Minibinder design against a DUF4286 family protein

The target is a DUF4286 family protein from Bacteroidota.

Target sequence: MYLFNETIKINHAVHREWLAWMKVKQIPEMMDTGFFLEYRISRLLGTDESDGFTYTVQYLCRDFGAYQDFQAQQAAHFERQLHERYADQYVVFRSVMKVVEAGGFN

Starting binder sequence: MLRSKTTVFRLKSGREISVELKEEGPDKIRLRVEGLGDDATAVFKRENAEPVVKKYVKEYLQMFEGIEPEDVEVEVDPENLGVRIRE

Predicted starting complex, target first:
Amino acid sequence: MYLFNETIKINHAVHREWLAWMKVKQIPEMMDTGFFLEYRISRLLGTDESDGFTYTVQYLCRDFGAYQDFQAQQAAHFERQLHERYADQYVVFRSVMKVVEAGGFN
Amino acid sequence: MLRSKTTVFRLKSGREISVELKEEGPDKIRLRVEGLGDDATAVFKRENAEPVVKKYVKEYLQMFEGIEPEDVEVEVDPENLGVRIRE
């Protein structure tokens, strides 16, 4: 399995509104593409917060092909969605990771 | 006419990255830094381009290339959409 990771630094003043918008709109639409099995959104701690708060959003792909298909078919749409609403308010860093192991207890 | 410039850099690691500055309407700039399987993007006011581009390029290099901000110099020429990276 593969994780598509976005690390987003969002300006202090809009971070609550952006988080609500992510939960109501972008994340549901990302999941509705069918390329992802699950998501997790987290706040990254221990970073320089002088110019914003940092969050991660991770989307789990079944395989690398699903990630590649998302990139080819949909990624530009979601980038535009973010840009159109939050220009001047963010930077986003994107990467893809191969899941080496995942587990849980009980 | 809205302009765009992409500059390619070879890092000491041997990896190549590209840095694109693109005019986005009359008063905004889009930054894209792209490597193998990772990128960073932002859109910001042209008047802030020099400090913003310098900061985000350094953050990209730290996050994805393991280069500390103090070990790299980033120079920005907003008027010509220019970026220069020196390790």

Nothing here is measured in a lab: every structure and every outcome is a computed prediction.

Trial 1 applies Arg32Ile+Thr41Leu to the starting binder. Arg32, on strand 3, forms a salt bridge with target Glu79 and lies near the like-charged target Arg94. Thr41, on strand 4, rests against Glu79, hydrogen bonds to Arg94 and pairs its backbone with target Val92. Predicted affinity declines steeply from the start. The variant has no reliable placement on the target. Trading two polar side chains for hydrocarbon may leave the target's charges without partners, though the swaps cannot be judged separately. The starting binder remains the working design.

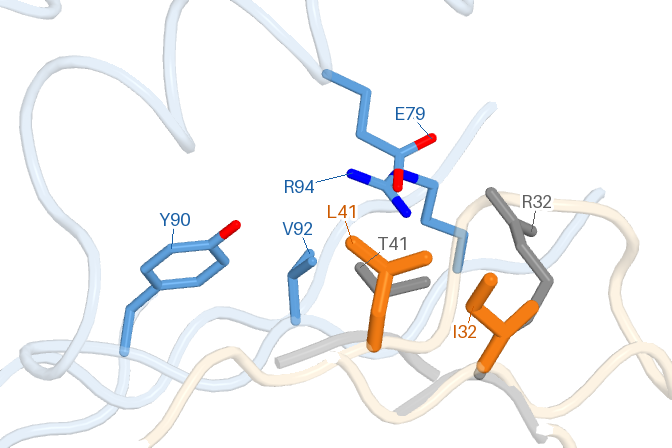
Arg32Ile+Thr41Leu overlaid on the earlier pose, with old side chains in gray, new ones in orange, and target Glu79, Tyr90, Val92 and Arg94 in blue. In every panel, a dashed line is a polar contact in that particular model; the text goes by what most predictions agree on, which may be fewer bonds.

Trial 2 is Arg30Tyr+Ala42Met. Binder Arg30, on strand 3, makes a salt bridge with target Glu79, and Ala42, on strand 4, sits against target Val91. Predicted binding after the pair is greatly reduced, and no dependable complex emerges. Methionine may be too large for the space beside Val91, or the loss of arginine's charge may matter.

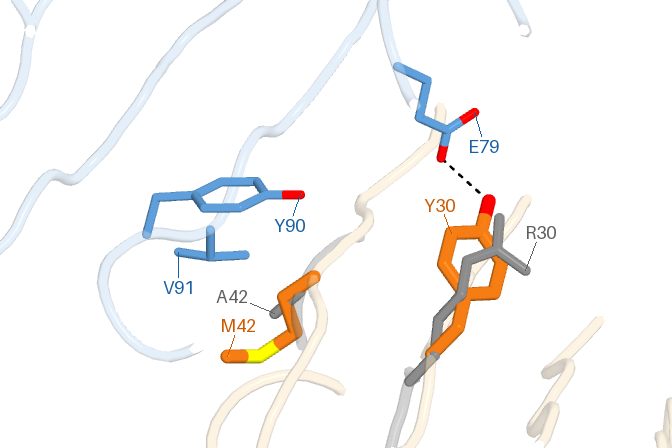
Arg30Tyr+Ala42Met, with target Glu79, Tyr90 and Val91.

Trial 3 is Asp39Ser+Thr41Ala, both on strand 4. Asp39 lies against target Arg94, making a salt bridge and a backbone hydrogen bond, while Thr41 meets target Glu79, Val92 and Arg94. The modelled interface is more stable, and this variant becomes the working design. Ser39 and Ala41 keep only the backbone hydrogen bonds, to Arg94 and Val92 respectively. This suggests that strand pairing matters more here than the side-chain contacts, and that smaller residues may let the strands settle together.

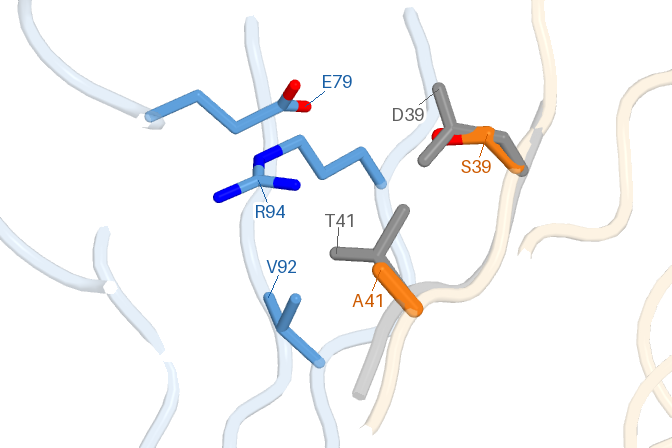
Asp39Ser+Thr41Ala, with target Glu79, Val92 and Arg94.

Trial 4 is Ala41Gly, at the binder residue whose backbone pairs with target Val92. The model suggests that the swap leaves affinity far lower than before. Glycine makes the same hydrogen bond, so the contacts do not explain the drop. Its flexibility may make the strand harder to hold in shape.

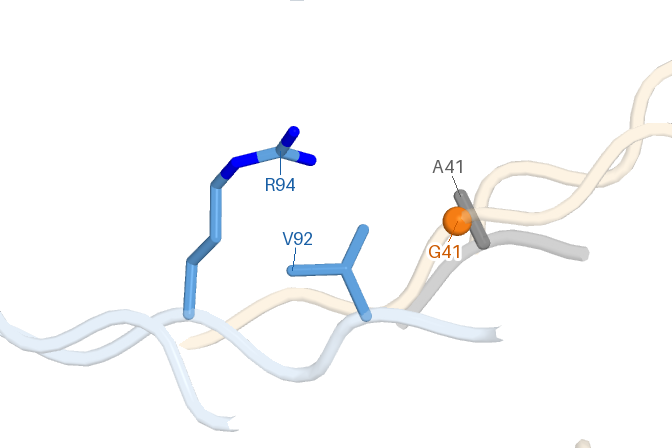
Ala41Gly, with target Val92 and Arg94.

Trial 5 is Phe64Asp, on helix 1, where the binder's ring lies against target Phe93 and Ser95. Predicted affinity shows a large decline from the working design, and the bound position becomes uncertain. A likely reason is that a short, charged side chain cannot replace aromatic packing and is costly to shield from water.

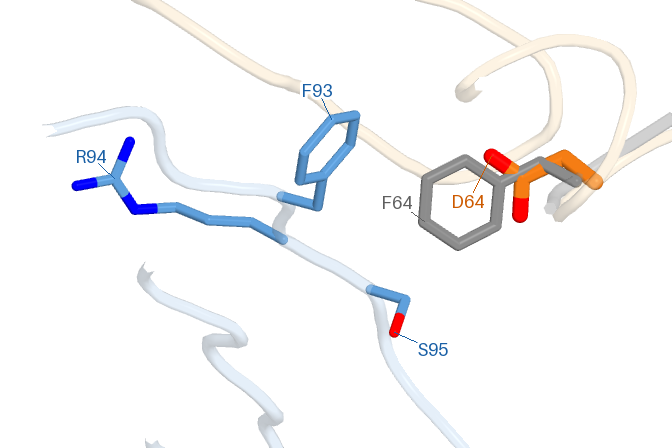
Phe64Asp overlaid on the earlier pose, with target Phe93, Arg94 and Ser95.

Trial 6 is Val43Thr+Phe64Glu. Val43, on strand 4, touches target Ala87 and Asp88, and Phe64 touches target Phe93 and Ser95. Computed binding is sharply reduced. Thr43 rests against target His83 and Asp88, while Glu64 only grazes Ser95. Elsewhere, binder Arg30 gains a hydrogen bond to His83 and binder Asp38 comes against Ser95. Given Phe64Asp, losing the ring beside Phe93 is a plausible cause, although Val43Thr may contribute.

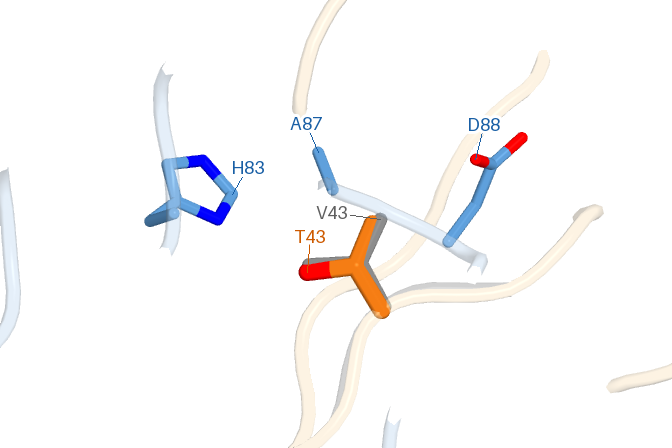
Val43Thr, with target His83, Ala87 and Asp88.

Trial 7 is Ala40Glu+Lys55Glu. Ala40, on strand 4, sits against target Phe93, and Lys55, on helix 1, forms a salt bridge with target Asp51. The predicted interface is much less stable, with no trustworthy arrangement of the two chains. Either swap could account for this: one puts a charge against an aromatic ring, and the other sets an acid opposite an acid.

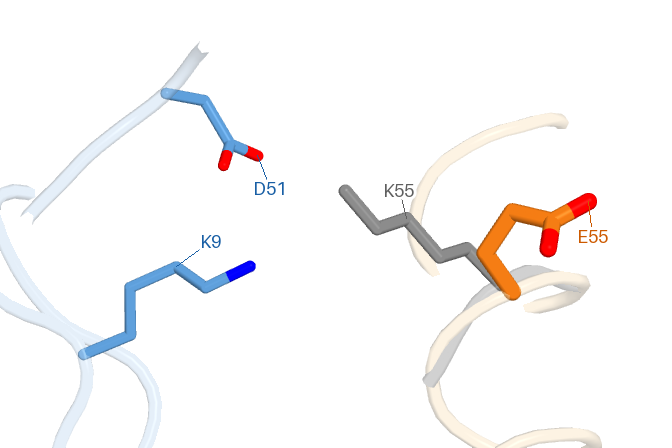
Lys55Glu overlaid on the earlier pose, with target Lys9 and Asp51.

Trial 8 is Phe44Met, at a strand 4 position that has no consistent contact with the target. The model puts affinity higher than before, and the swap joins the working design. Met44 just brushes target Asp88, and binder Lys28 loses its salt bridge to that residue. These contacts do not explain the gain. A more flexible side chain may help this end of the strand fit beside the target's loop.

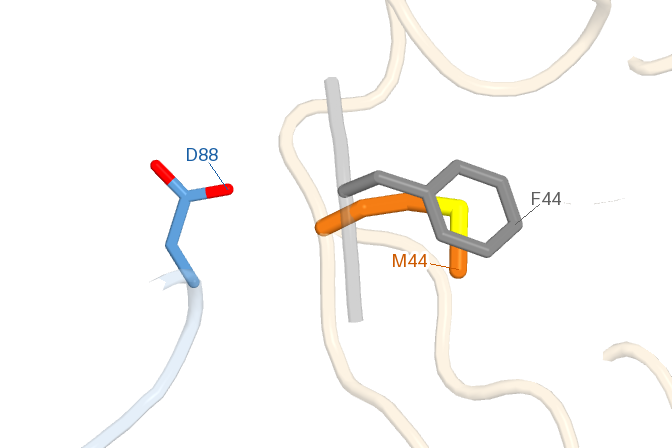
Phe44Met, with target Asp88.

Trial 9 is Glu24Ile+Arg32Met. Glu24, on strand 2, hydrogen bonds to target His83, and Arg32 by now has only a faint contact with target Glu79. Expected affinity falls far below that of the working design. Ile24 scarcely reaches His83, and Met32 has no lasting contact. As in trial 1, the result may reflect a preference for polar partners opposite this target helix.

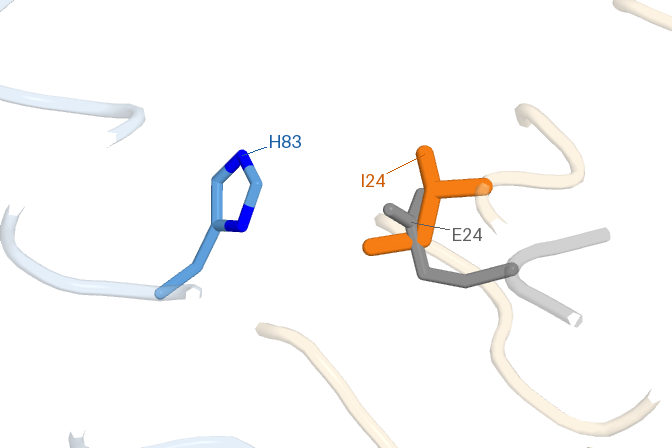
Glu24Ile, with target His83.

Trial 10 is Met44Asn+Glu59Trp. Met44 lightly touches target Asp88, while Glu59, on helix 1, forms a salt bridge with target Lys9 and leans on target Phe93. Binding is predicted to be much weaker, and the binder cannot be placed with confidence. Tryptophan may crowd the interface, or asparagine may disturb a position that needs a hydrophobic residue to support the binder's fold.

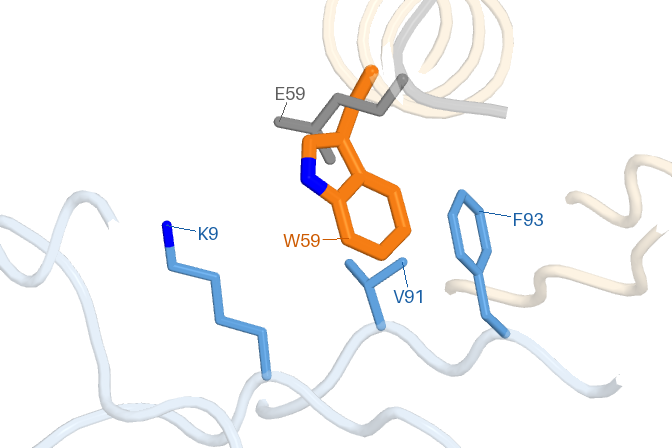
Glu59Trp, with target Lys9, Val91 and Phe93.

Trial 11 is Lys45Arg+Glu59Lys. Lys45, on strand 4, lies against target Asp88 and hydrogen bonds to it through the backbone, and Glu59 meets target Lys9 and Phe93. The modelled interface is about as stable as before, and the working design stays as it is. Arg45 has no steady contact, and binder Val43 loses a backbone bond to Asp88, but binder Lys28 regains its salt bridge there. Lys59 gives up the bridge to Lys9 yet still leans on Phe93. That bridge therefore seems dispensable, unless the two swaps offset each other.

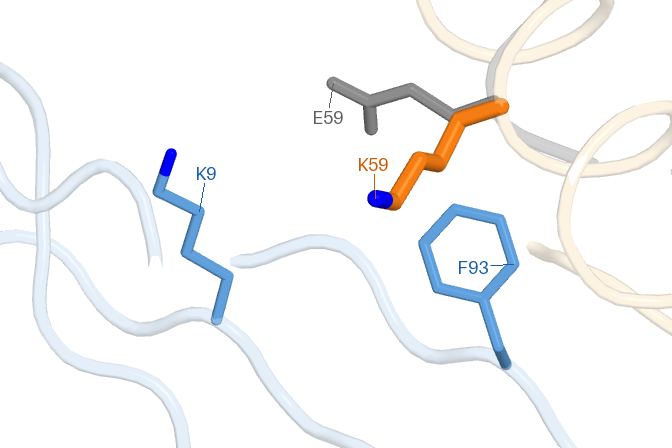
Glu59Lys, with target Lys9 and Phe93.

Trial 12 is Met44His+Lys45Gln. Both old residues meet target Asp88, Met44 faintly and Lys45 through packing and a backbone hydrogen bond. The model suggests that the pair leaves affinity far lower, and it offers no reliable complex. As in trial 10, a polar residue at binder position 44 is a possible cause, but neither trial isolates it.

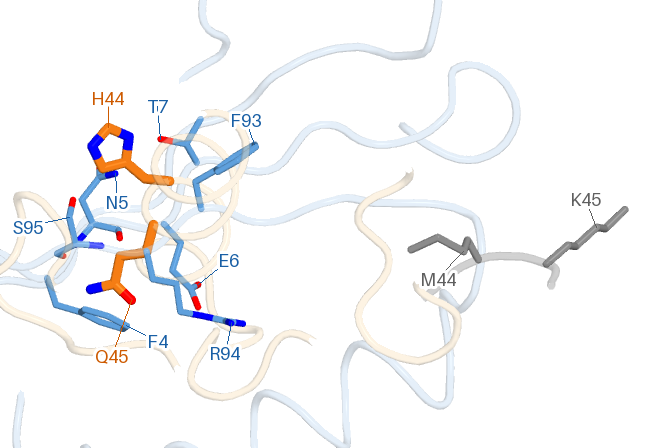
Met44His+Lys45Gln overlaid on the earlier pose, with target Phe4 to Thr7 and Phe93 to Ser95.

Trial 13 is Arg30Leu+Tyr56Lys. Arg30 now just reaches target His83, and Tyr56, on helix 1, covers target Val91. Predicted affinity declines heavily from the working design, and the binding geometry is unresolved. Lysine is probably a poor substitute for a ring against valine, although Arg30 is also replaced in the similarly weakened variant of trial 2.

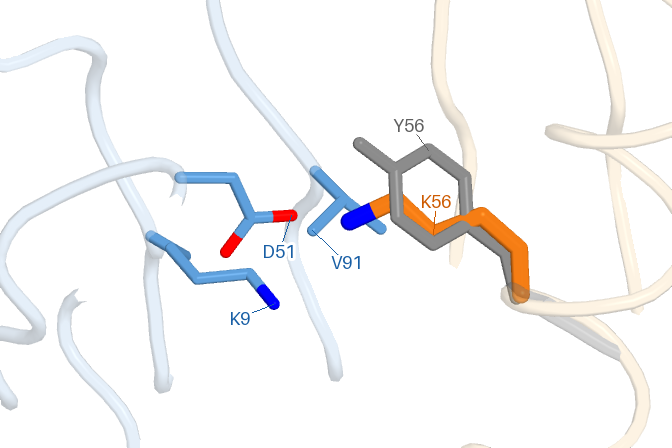
Tyr56Lys overlaid on the earlier pose, with target Lys9, Asp51 and Val91.

Trial 14 is Ala40Gly+Glu59Asn. Both old side chains touch target Phe93, and Glu59 also pairs with target Lys9. Computed binding is greatly reduced, with no settled placement. Since trial 11 tolerates losing the salt bridge, likelier explanations are thinner packing around Phe93 or a strand loosened by glycine.

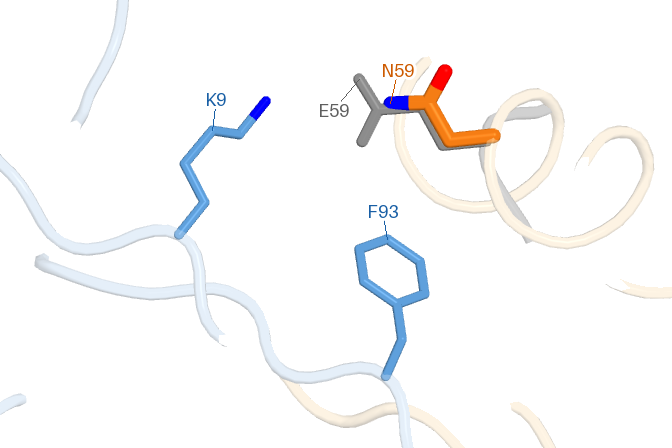
Glu59Asn overlaid on the earlier pose, with target Lys9 and Phe93.

Trial 15 is Glu24Gln+Lys45Leu. Glu24 hydrogen bonds to target His83, and Lys45 lies along target Asp88. The predicted interface is far less stable, too uncertain for new contacts to be read. Leucine may suit the acidic loop less well than lysine or arginine, or neutral glutamine may be a weaker partner for His83.

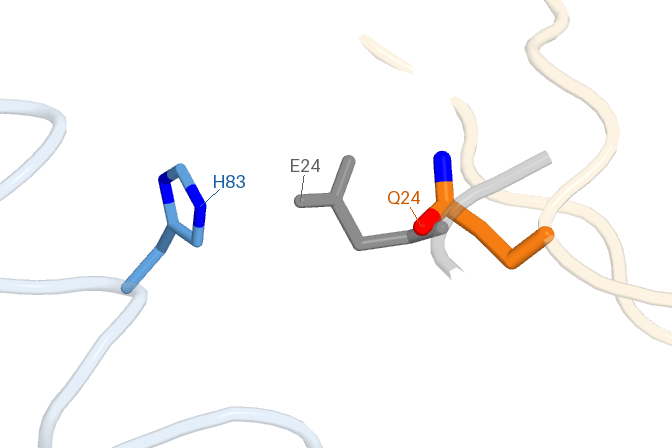
Glu24Gln overlaid on the earlier pose, with target His83.

Trial 16 is Lys28Pro+Lys55Glu. Lys28, on strand 3, rests against target Ala87, and Lys55 pairs with target Asp51. The model puts affinity much lower than before and finds no convincing way to seat the binder. This repeats the charge reversal of trial 7, so repulsion from Asp51 is plausible, but proline could also distort the strand.

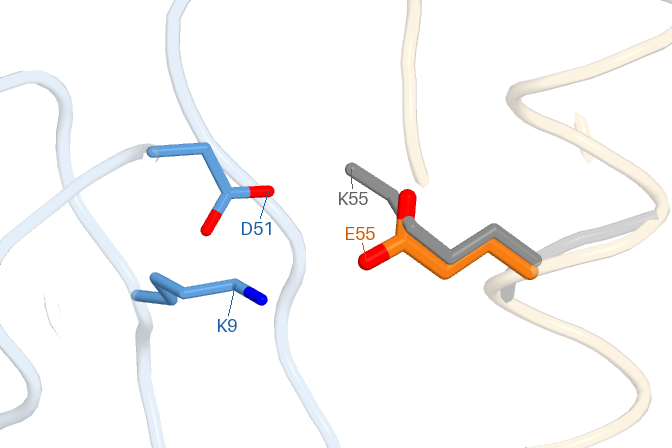
Lys55Glu overlaid on the earlier pose, with target Lys9 and Asp51.

Trial 17 is Tyr60Glu, on helix 1, where the tyrosine makes only glancing contact with target Phe93. Predicted affinity drops far below that of the working design, with no reliable bound structure. So light a contact hardly explains the loss. The ring may help hold the binder's helix against its own sheet, or a charge may be unwelcome near Phe93.

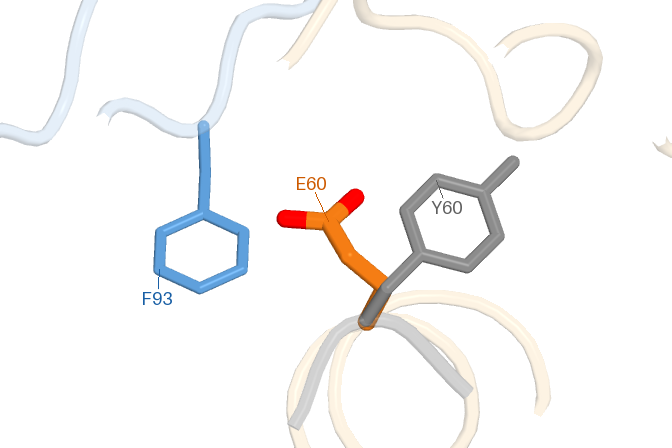
Tyr60Glu overlaid on the earlier pose, with target Phe93.

Trial 18 is Val52Lys+Arg84Lys, on helix 1 and strand 6 respectively. Neither old residue touches the target consistently. Predicted binding is improved, and both swaps enter the working design. Lys52 forms a salt bridge with target Asp88 and a hydrogen bond to its backbone, while Lys84 still has no steady contact. Binder Asn48 gains a hydrogen bond to Asp88, and binder Gly37 loses its backbone bond to target Val96. The new bonds around Asp88 offer a likely explanation, though neither swap is tested alone.

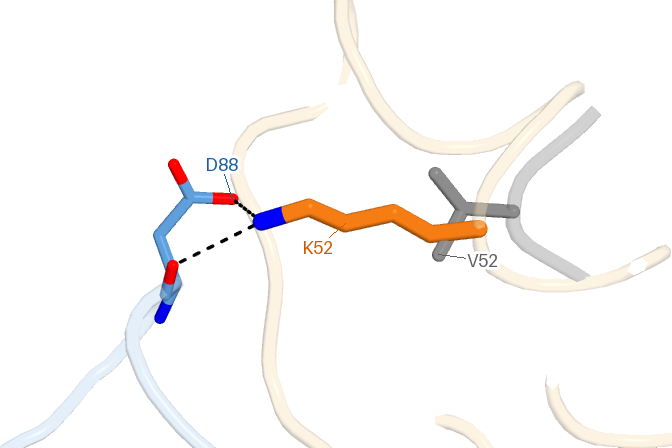
Val52Lys, with target Asp88.

The best design overall carries Asp39Ser+Thr41Ala+Phe44Met+Val52Lys+Arg84Lys. It is predicted to bind far better than the starting binder, and its interface is modelled with confidence.

Final binder sequence: MLRSKTTVFRLKSGREISVELKEEGPDKIRLRVEGLGDSAAAVMKRENAEPKVKKYVKEYLQMFEGIEPEDVEVEVDPENLGVKIRE

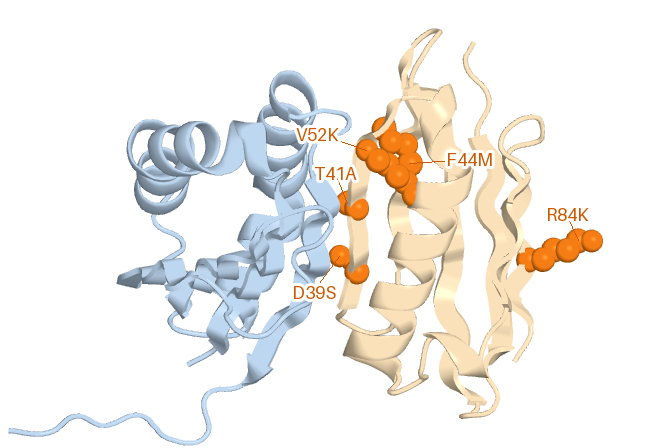
The whole final complex, with the target in pale blue, the binder in pale orange and the side chains that differ from the start as orange spheres.

The predictions favor a binder whose strand 4 pairs with the target backbone, with binder positions 39, 41 and 43 bonding to target Arg94, Val92 and Asp88. Small side chains suit positions 39 to 42, here a serine and three alanines. Hydrophobic cover for the target strand comes from binder Ala42 and Tyr56 over Val91, and from binder Ala40, Met63 and Phe64 around Phe93. Single swaps favor the aromatic residues at binder positions 60 and 64 over acidic ones, while position 59 appears to accept a long, flexible side chain of either charge.

Around this core, the predictions favor lysines at binder positions 45 and 52 by target Asp88 and at 55 by target Asp51, polar residues facing target Glu79 and His83, and methionine at binder position 44. They argue most directly against glycine at binder position 41 and acids at 60 or 64. On the weaker evidence of paired swaps, they also discourage bulk at 41, 42 or 59, glycine or an acid at 40, polar residues at 44, proline at 28 and a negative charge at 55.